# Nanobody variants against the abscisic acid receptor PYL4

Target, the abscisic acid receptor PYL4: MPSPLQLQRPTAAPTTTISAAATSSHKQQQQQRCLSMSDALPGYHKRKVGPGQCCSYVVQTIEAPVSVVWAVVRRFDNPQAYKHFVKSCHVVDGDGNNVGTLREVHVISGLPAARSTERLEILDDEHHVLSFRIVGGDHRLCNYRSVTTLHASGTGTGTLVIESYVVDVPAGNTREETCTFVDTIVRCNLQSLAQIAENKARASS

Starting nanobody (VHH), numbered sequentially along the chain: QLQLVESGGGLVQAGGSMRLSCAASRNIGSFGMGWHRQAPGKQRELVAKILGETTDYADSVKGRFTISRDNTKNTVYLQMNSLKVEDTAVYYCAAVFAYQFRFYWGQGTQVTVSS

Co-folded model of the target and the binder:
Amino acid sequence: MPSPLQLQRPTAAPTTTISAAATSSHKQQQQQRCLSMSDALPGYHKRKVGPGQCCSYVVQTIEAPVSVVWAVVRRFDNPQAYKHFVKSCHVVDGDGNNVGTLREVHVISGLPAARSTERLEILDDEHHVLSFRIVGGDHRLCNYRSVTTLHASGTGTGTLVIESYVVDVPAGNTREETCTFVDTIVRCNLQSLAQIAENKARASS
Amino acid sequence: QLQLVESGGGLVQAGGSMRLSCAASRNIGSFGMGWHRQAPGKQRELVAKILGETTDYADSVKGRFTISRDNTKNTVYLQMNSLKVEDTAVYYCAAVFAYQFRFYWGQGTQVTVSS
């Protein structure tokens, strides 16, 4: 009995301008939104986009305190806690949650299994910032870099999650195909994060 | 190799409903699945897609169309309600590997909405 729950979770409009930009689905508007990200988003999401790359962002509202959400997001060594298509993860260099840690992620891809080698670039517990990049693997997400930030929202009982990325457009694909697909993956993962964090918050209240 | 076969198309009056099915030749749980359509003289456009439990729709069909899947039957569905003449098109099922960006397409099924 699954439903298209994406449409059921309201685009909670914080009193900021971020949520309006997130509702655009037009391909050219999506690219234009990416080019203007640095004007409307926290500085961590500002970055250079090369001519063969695309970038975008996803905003997710979560009805749980920032500390609850961050406890899940900060675990670089455990992305499978909320990421739908991660089968397994193991740390191949580093201690698991310090900058420079390398993880090998085994993703479920339908046909040949894909592996992704990823490096932690930022873990800032004070400002709730996590950034990583993909440095290798047998997949087509080349030079992928992402930044995730958490912000208190509403009366302080909720969290606004912003995740942005830049990635190379694979040969044979368009920029629009690439970003549309990556946006869907990011949104899927953030919706899973919301469910997990909201369940944890309810269980502890 | 993934094969996709669409069914369920045909003629329907405006305001009516129709359900399309897309049978896959293997497990689809790890694929991004979608429906696209191509009206005469127009470019193929995305209608709906599903990855995991996450769905997304073209603005022109939001609230009227619902994509779903049954992984135990390797089948993706498009429930189309409140059909309009402008929904007339060939509808294609598509699958894409997560992280590989390799698309597989069905042969398409005609949907014709009469006024």

All structures and binding effects here, however plausible, are computed predictions rather than measurements.

## The three binding loops

Trial 1 puts alanine in place of Phe97 in the binder's CDR3, reducing an aromatic side chain to a methyl group. The starting design cannot be placed reliably on PYL4, so none of its residues has known partners. Predicted affinity is about unchanged, and the start remains the working design. The variant's position is just as uncertain, so the result says little about what the ring would do in a settled interface.

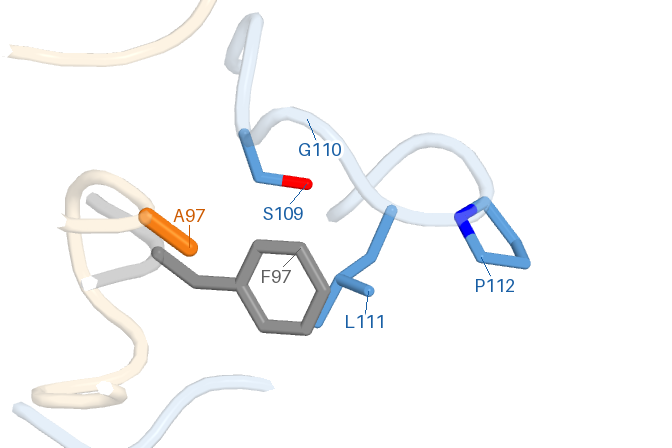
Alanine in place of Phe97 near target Ser109, Gly110, Leu111 and Pro112, with the old side chain gray, the new one orange and the target's residues blue. Here and below, any dashes link polar atoms that lie close in one sampled model; a bond that most other predictions lack is treated as absent in the text.

Trial 2 removes a hydroxyl from CDR2, with phenylalanine in place of Tyr57. The mutation is predicted to be tolerated, but brings no gain and is not kept. With the complex still undefined, the hydroxyl appears to matter little.

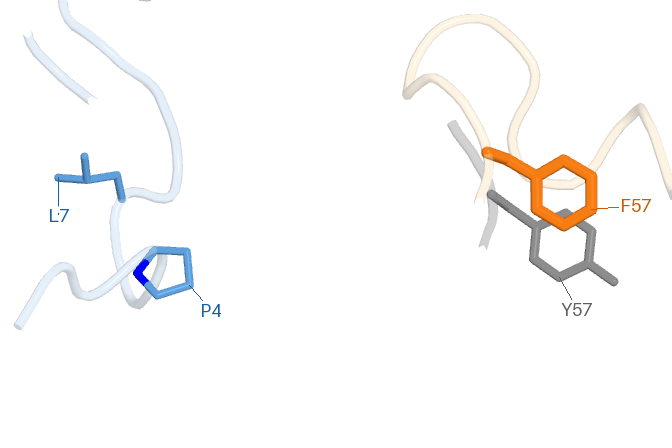
Phenylalanine in place of Tyr57, shown with target Pro4 and Leu7.

Trial 3 alters every loop: tyrosine in place of Phe31 in CDR1, isoleucine in place of Leu51 in CDR2, and asparagine in place of Phe101 in CDR3. The variant scores below the working design. No dependable binding geometry emerges. Exchanging a ring for a small amide is the largest chemical change, but any of the three mutations could be responsible.

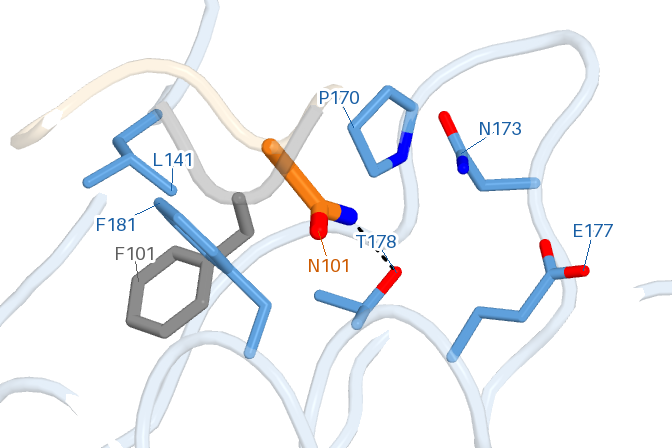
Asparagine in place of Phe101 among target Leu141, Pro170, Thr178 and Phe181, with the old binder laid onto the new pose.

In trial 4, tyrosine in place of Arg26 trades a positive charge in CDR1 for a neutral ring. The prediction puts the two designs about level, and arginine stays. Neither side chain is enough to give the nanobody a definite seat.

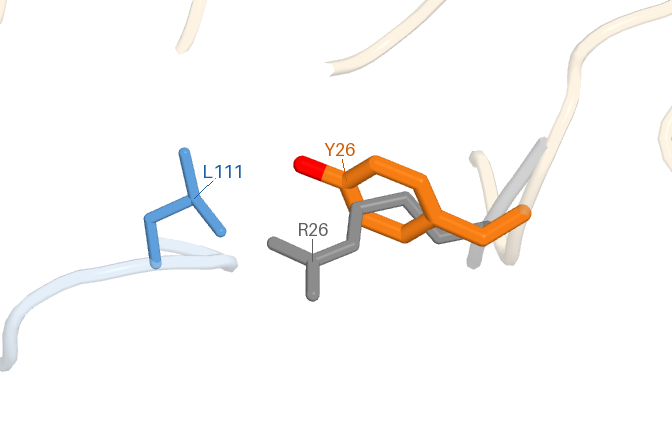
Tyrosine in place of Arg26, shown with target Leu111.

Trial 5 adds a charge to the same loop, with arginine in place of Phe31. Predicted affinity falls. There are no trustworthy contacts to explain this, but the single mutation suggests that a nonpolar ring suits the position better than a flexible, strongly hydrated cation.

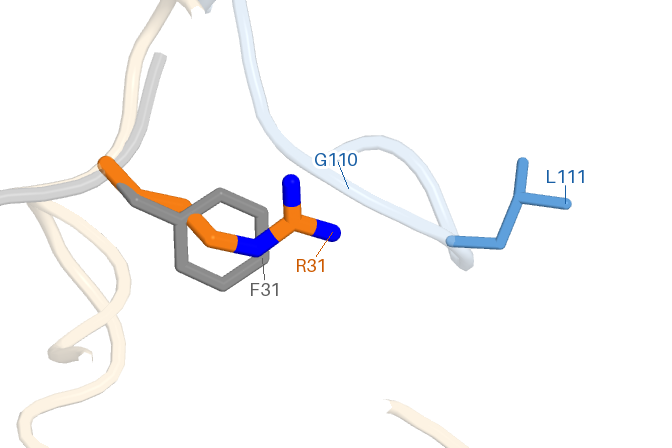
Arginine in place of Phe31 near target Gly110 and Leu111, with the old binder superimposed on the new pose.

Trial 6 combines aspartate in place of Phe31, alanine in place of Thr54 in CDR2, and isoleucine in place of Phe103 in CDR3. This variant is expected to be a weaker binder. Its placement remains unresolved. A charge at binder position 31 again accompanies a loss, although here its effect cannot be separated from the other mutations.

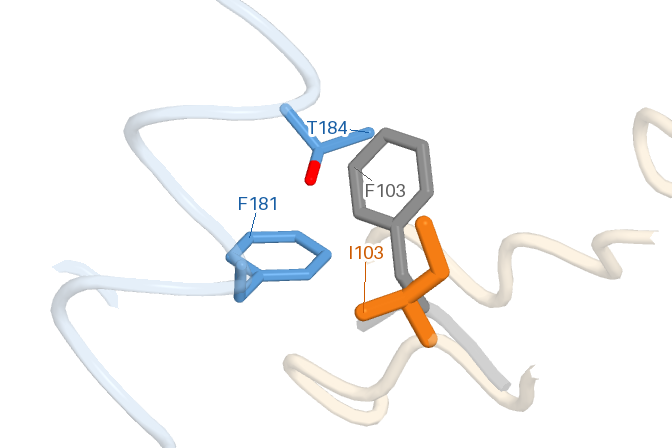
Isoleucine in place of Phe103 near target Phe181 and Thr184, with the old binder laid onto the new pose.

Trial 7 stays within CDR2, placing tyrosine in place of Leu51, asparagine in place of Thr54 and methionine in place of Asp56. It comes out behind in the prediction. The loop gains bulk and loses a negative charge, but without a reliable complex the cause stays open.

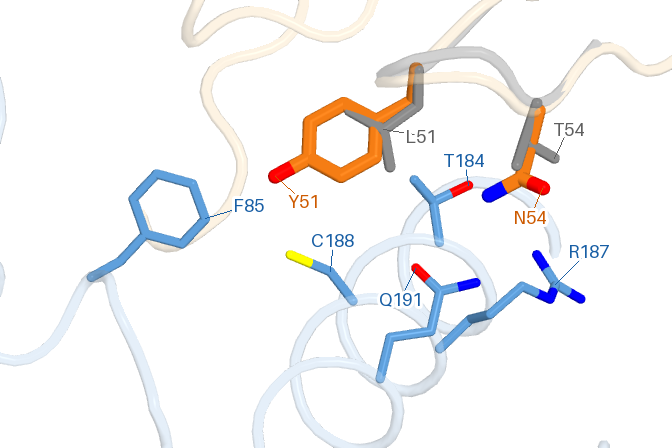
Tyrosine in place of Leu51 and asparagine in place of Thr54 near target Phe85, Thr184, Cys188 and Gln191, with the old binder overlaid on the new pose.

Trial 8 has lysine in place of Leu51 and aspartate in place of Glu53 in CDR2, with glycine in place of Gln100 in CDR3. The set is predicted to be damaging. Again no clear binding mode appears. Lysine is costly to bury and glycine loosens a loop, so either could contribute. Three unfavorable variants have now replaced the binder's Leu51, though never alone.

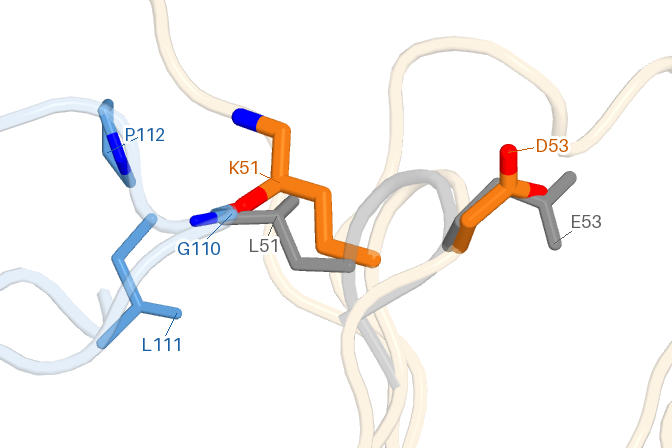
Lysine in place of Leu51 and aspartate in place of Glu53 near target Gly110, Leu111 and Pro112, with the old binder laid onto the new pose.

Trial 9 enlarges three small binder residues, with glutamine in place of Thr54, tyrosine in place of Thr55 and, in CDR3, tyrosine in place of Ala98. The result scores below the working design, which is still the starting sequence. Crowding is possible, but the modelled complex is too uncertain to show it.

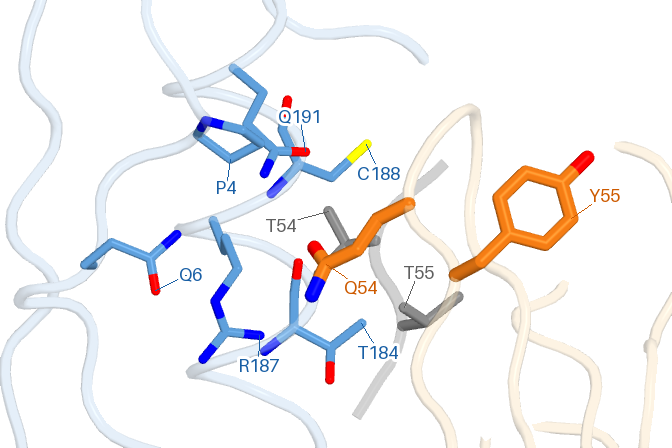
Glutamine in place of Thr54 and tyrosine in place of Thr55, shown with target Pro4, Gln6, Thr184, Arg187, Cys188 and Gln191.

## Individual side chains of the loops

Trial 10 puts tryptophan in place of Ser30, exchanging a small polar group in CDR1 for the largest aromatic side chain. Predicted affinity falls. The nanobody still lacks a settled position, so a poor fit of the double ring in this background is only an inference.

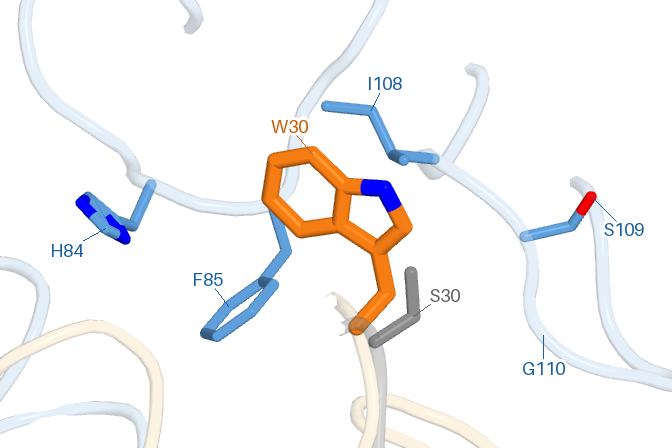
Tryptophan in place of Ser30 near target His84, Phe85, Ile108, Ser109 and Gly110.

Trial 11 tests arginine in place of Phe101 in CDR3. The mutation is predicted to be damaging. No contacts can be assigned, but as in trial 3 a polar replacement for this ring goes with a loss, suggesting that the position needs a hydrophobic side chain.

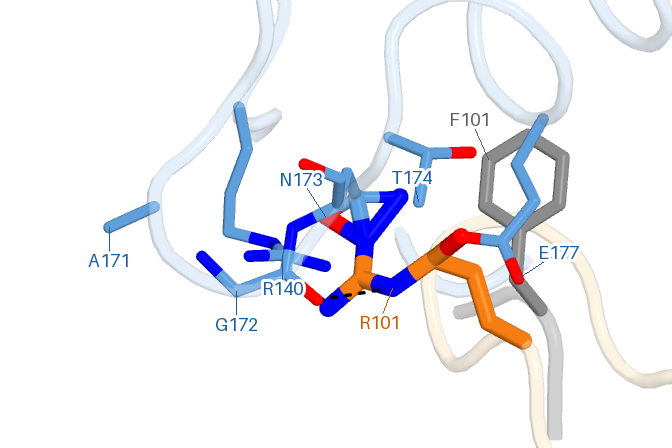
Arginine in place of Phe101 near target Arg140, Asn173 and Glu177, with the old binder superimposed on the new pose.

In trial 12, lysine in place of Arg26 keeps the CDR1 charge while changing the group that carries it. The variant scores about the same as the working design and is not adopted. It too docks ambiguously, and in this background the position seems indifferent among arginine, lysine and tyrosine.

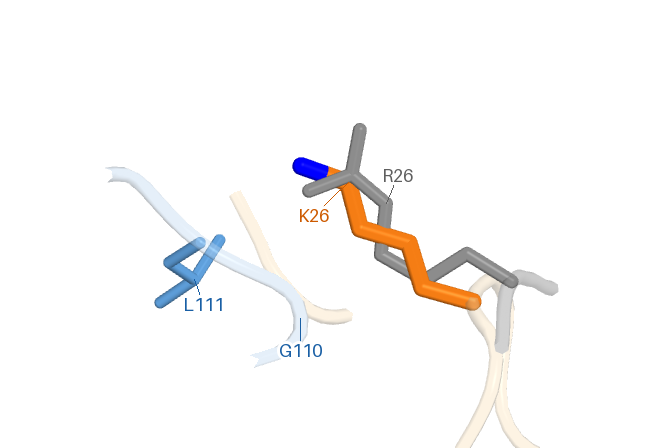
Lysine in place of Arg26, shown with target Gly110 and Leu111.

Trial 13 puts tyrosine in place of Thr54, exchanging a short branched side chain in CDR2 for a phenol ring. Predicted affinity rises sharply, and the variant becomes the working design. The nanobody now takes a defined position, with its Tyr54 resting against Thr184 and Cys188 of the target. These residues lie one turn apart on a helix, and a broad ring can plausibly cover both where threonine cannot. The alanine, asparagine and glutamine tried here earlier also lack such a surface, although each came with other mutations.

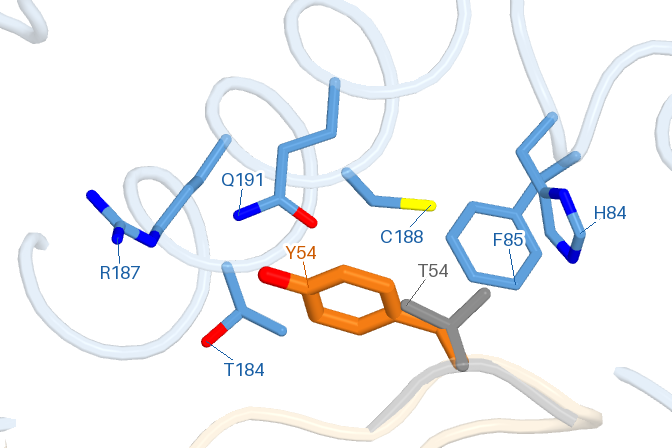
Tyrosine in place of Thr54 near target Thr184, Arg187, Cys188 and Gln191, with the old binder laid onto the new pose.

## CDR1 and its neighboring loops

Trial 14 puts isoleucine in place of Gly32, a CDR1 residue that makes no consistent contact with PYL4. The variant comes out far behind in the prediction and is dropped. Its Ile32 does reach target Phe181 and Thr184, but the nanobody shifts. Binder Ser30, Phe97 and Ala98 all leave target Pro112. In exchange, binder Arg26 hydrogen-bonds to the backbone of target Gly110, Ser30 meets target Ser109, and Leu51 meets target Cys188. A branched side chain may fit poorly among its neighbors where there was only glycine, at a cost the new contacts do not repay.

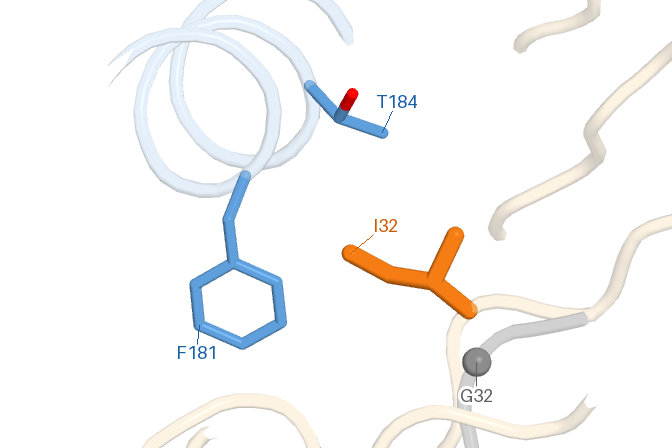
Isoleucine in place of Gly32, shown with target Phe181 and Thr184.

Trial 15 combines isoleucine in place of Gly32 with alanine in place of Phe97 and threonine in place of Phe103. In the working design the glycine has no regular partner, Phe97 lies against target Pro112, and Phe103 against target Glu177. The variant scores above the working design, and all three mutations are carried forward.

Binder Ile32 now sits against target Thr184, while Ala97 only grazes target Leu111 and Thr103 just reaches target Phe181. As the nanobody shifts, its Arg26 gains the hydrogen bond to the target's Gly110 backbone, and its Leu51 meets target His84 and Ile185. Binder Ser30 and Ala98 lose target Pro112, and Ala98 also loses target Phe181.

Pro112 is released in both trials 14 and 15, so that alone cannot explain their opposite outcomes. The difference lies in the two smaller CDR3 side chains. Since they hardly touch PYL4, one or both may help by making room for the isoleucine.

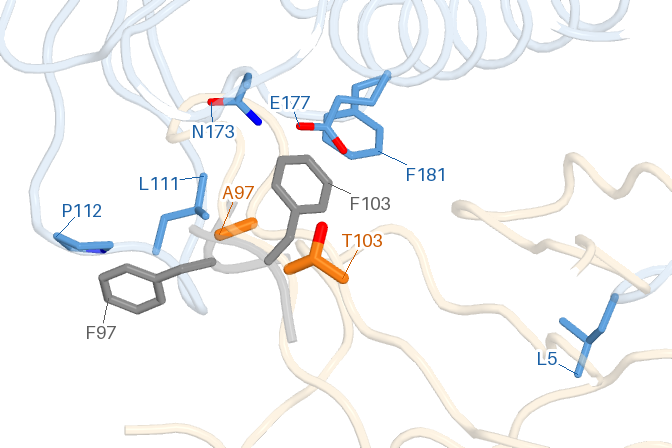
Threonine in place of Phe103 and alanine in place of Phe97, shown with target Leu111, Pro112, Glu177 and Phe181.

Trial 16 introduces threonine in place of Gly52 and leucine in place of Thr55 in CDR2, with phenylalanine in place of Ala97. Beforehand, Gly52 brushes target His84, Thr55 has no lasting contact, and Ala97 lightly touches target Leu111. The variant is expected to be a much weaker binder and is set aside. It can no longer be positioned reliably. Restoring Phe97 alongside Ile32 recreates a pairing from trial 14, which fits the idea of crowding, but added bulk at position 52 could also be responsible.

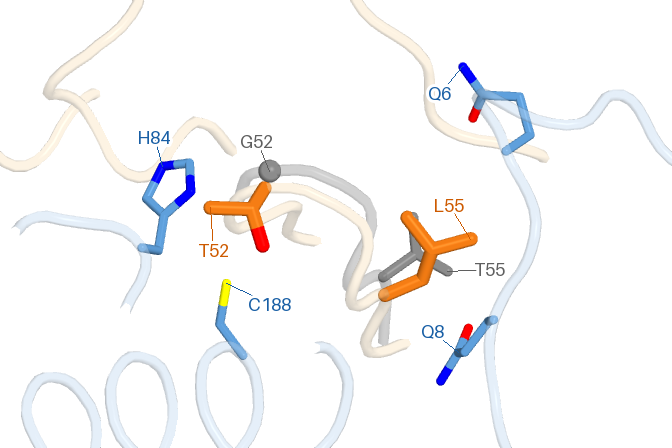
Threonine in place of Gly52 and leucine in place of Thr55 near target Gln6, Gln8, His84 and Cys188, with the variant laid onto the earlier design's pose.

Trial 17 puts tyrosine in place of Ile32, tyrosine in place of Glu53 and isoleucine in place of Val96. All three binder residues face the target helix: Ile32 contacts its Thr184, Glu53 skims its Gln191, and Val96 in CDR3 leans on its Phe181. Predicted affinity falls steeply, and the working design stands. The defined binding mode is lost. Each mutation adds volume, so the helix may be held too far away, though no single one can be blamed.

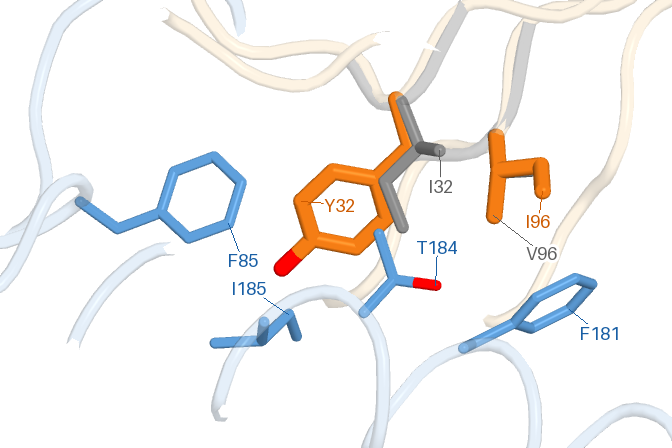
Tyrosine in place of Ile32 and isoleucine in place of Val96 near target Phe85, Phe181, Thr184 and Ile185, with the variant overlaid on the earlier design's pose.

Trial 18 tests tyrosine in place of Ser30. This binder serine touches target Phe85, Ile108 and Leu111 and hydrogen-bonds to the backbone of target Gly110. The variant comes out ahead in the prediction and becomes the working design. Tyr30 lies against target Phe85, Ile108 and Ser109, giving up the serine's hydrogen bond and its Leu111 contact. The nanobody moves again, bringing its Tyr99 to target Ser109 and taking its Leu51 off target Ile185.

The ring probably covers the nonpolar patch well enough to outweigh these losses. Tryptophan was unfavorable here in trial 10, but it is larger and was tested in the starting sequence, so either size or background could explain the contrast.

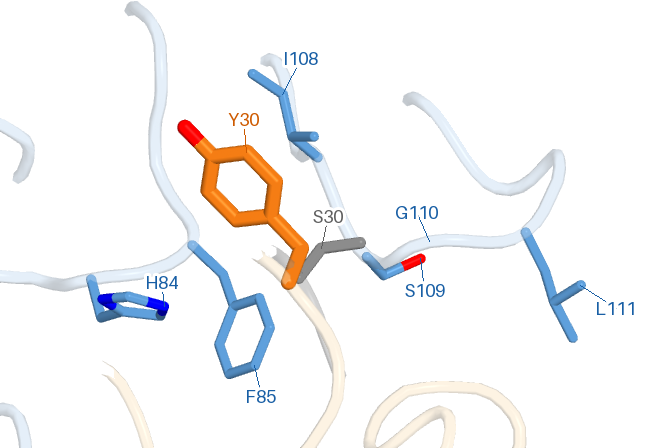
Tyrosine in place of Ser30 among target His84, Phe85, Ile108, Ser109, Gly110 and Leu111.

## The interface as a whole

The best design is that of trial 18, which carries Tyr30, Ile32, Tyr54, Ala97 and Thr103 and scores far above the start.

Its sequence: QLQLVESGGGLVQAGGSMRLSCAASRNIGYFIMGWHRQAPGKQRELVAKILGEYTDYADSVKGRFTISRDNTKNTVYLQMNSLKVEDTAVYYCAAVAAYQFRTYWGQGTQVTVSS

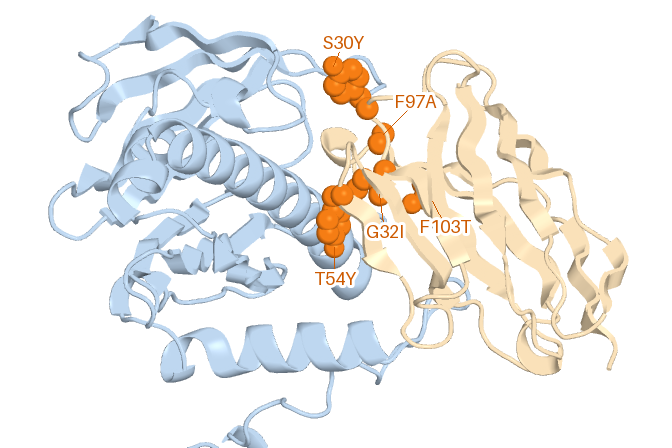
The whole final complex, with the target pale blue, the binder pale orange and the side chains that differ from the start as orange spheres.

The predictions favor a binder that covers both the PYL4 helix from Thr178 to Gln195 and the nearby loops, mainly with aromatic and aliphatic side chains. The best-supported choice is tyrosine at binder position 54. In the final model it lies along target Thr184, Arg187, Cys188 and Gln191, and its backbone hydrogen-bonds to Gln191. Binder Ile32, Leu51 and Val96 add aliphatic contacts on that helix, while binder Lys49 and Glu53 hydrogen-bond to target Thr184 and Gln195, respectively.

Against the target loops, single aromatic rings are favored: Tyr30 on target Phe85 and Ile108, Phe31 on target Gly110, and Phe101 in a largely nonpolar site that includes target Leu141, Pro170, Phe181 and Val182. Binder Tyr99 also reaches widely, touching target Phe85, Val107, His139 and Ile185 among others and pairing its backbone with that of target Arg140, although no trial tests it.

The predictions disfavor arginine at binder positions 31 and 101, tryptophan at 30 in the starting background, and Ile32 while both Phe97 and Phe103 remain. Combined mutations also caution, less firmly, against replacing Leu51 or further enlarging positions 32, 52, 53 and 96. Isoleucine at 32 is favored in company with small side chains at 97 and 103, so these positions are best chosen together.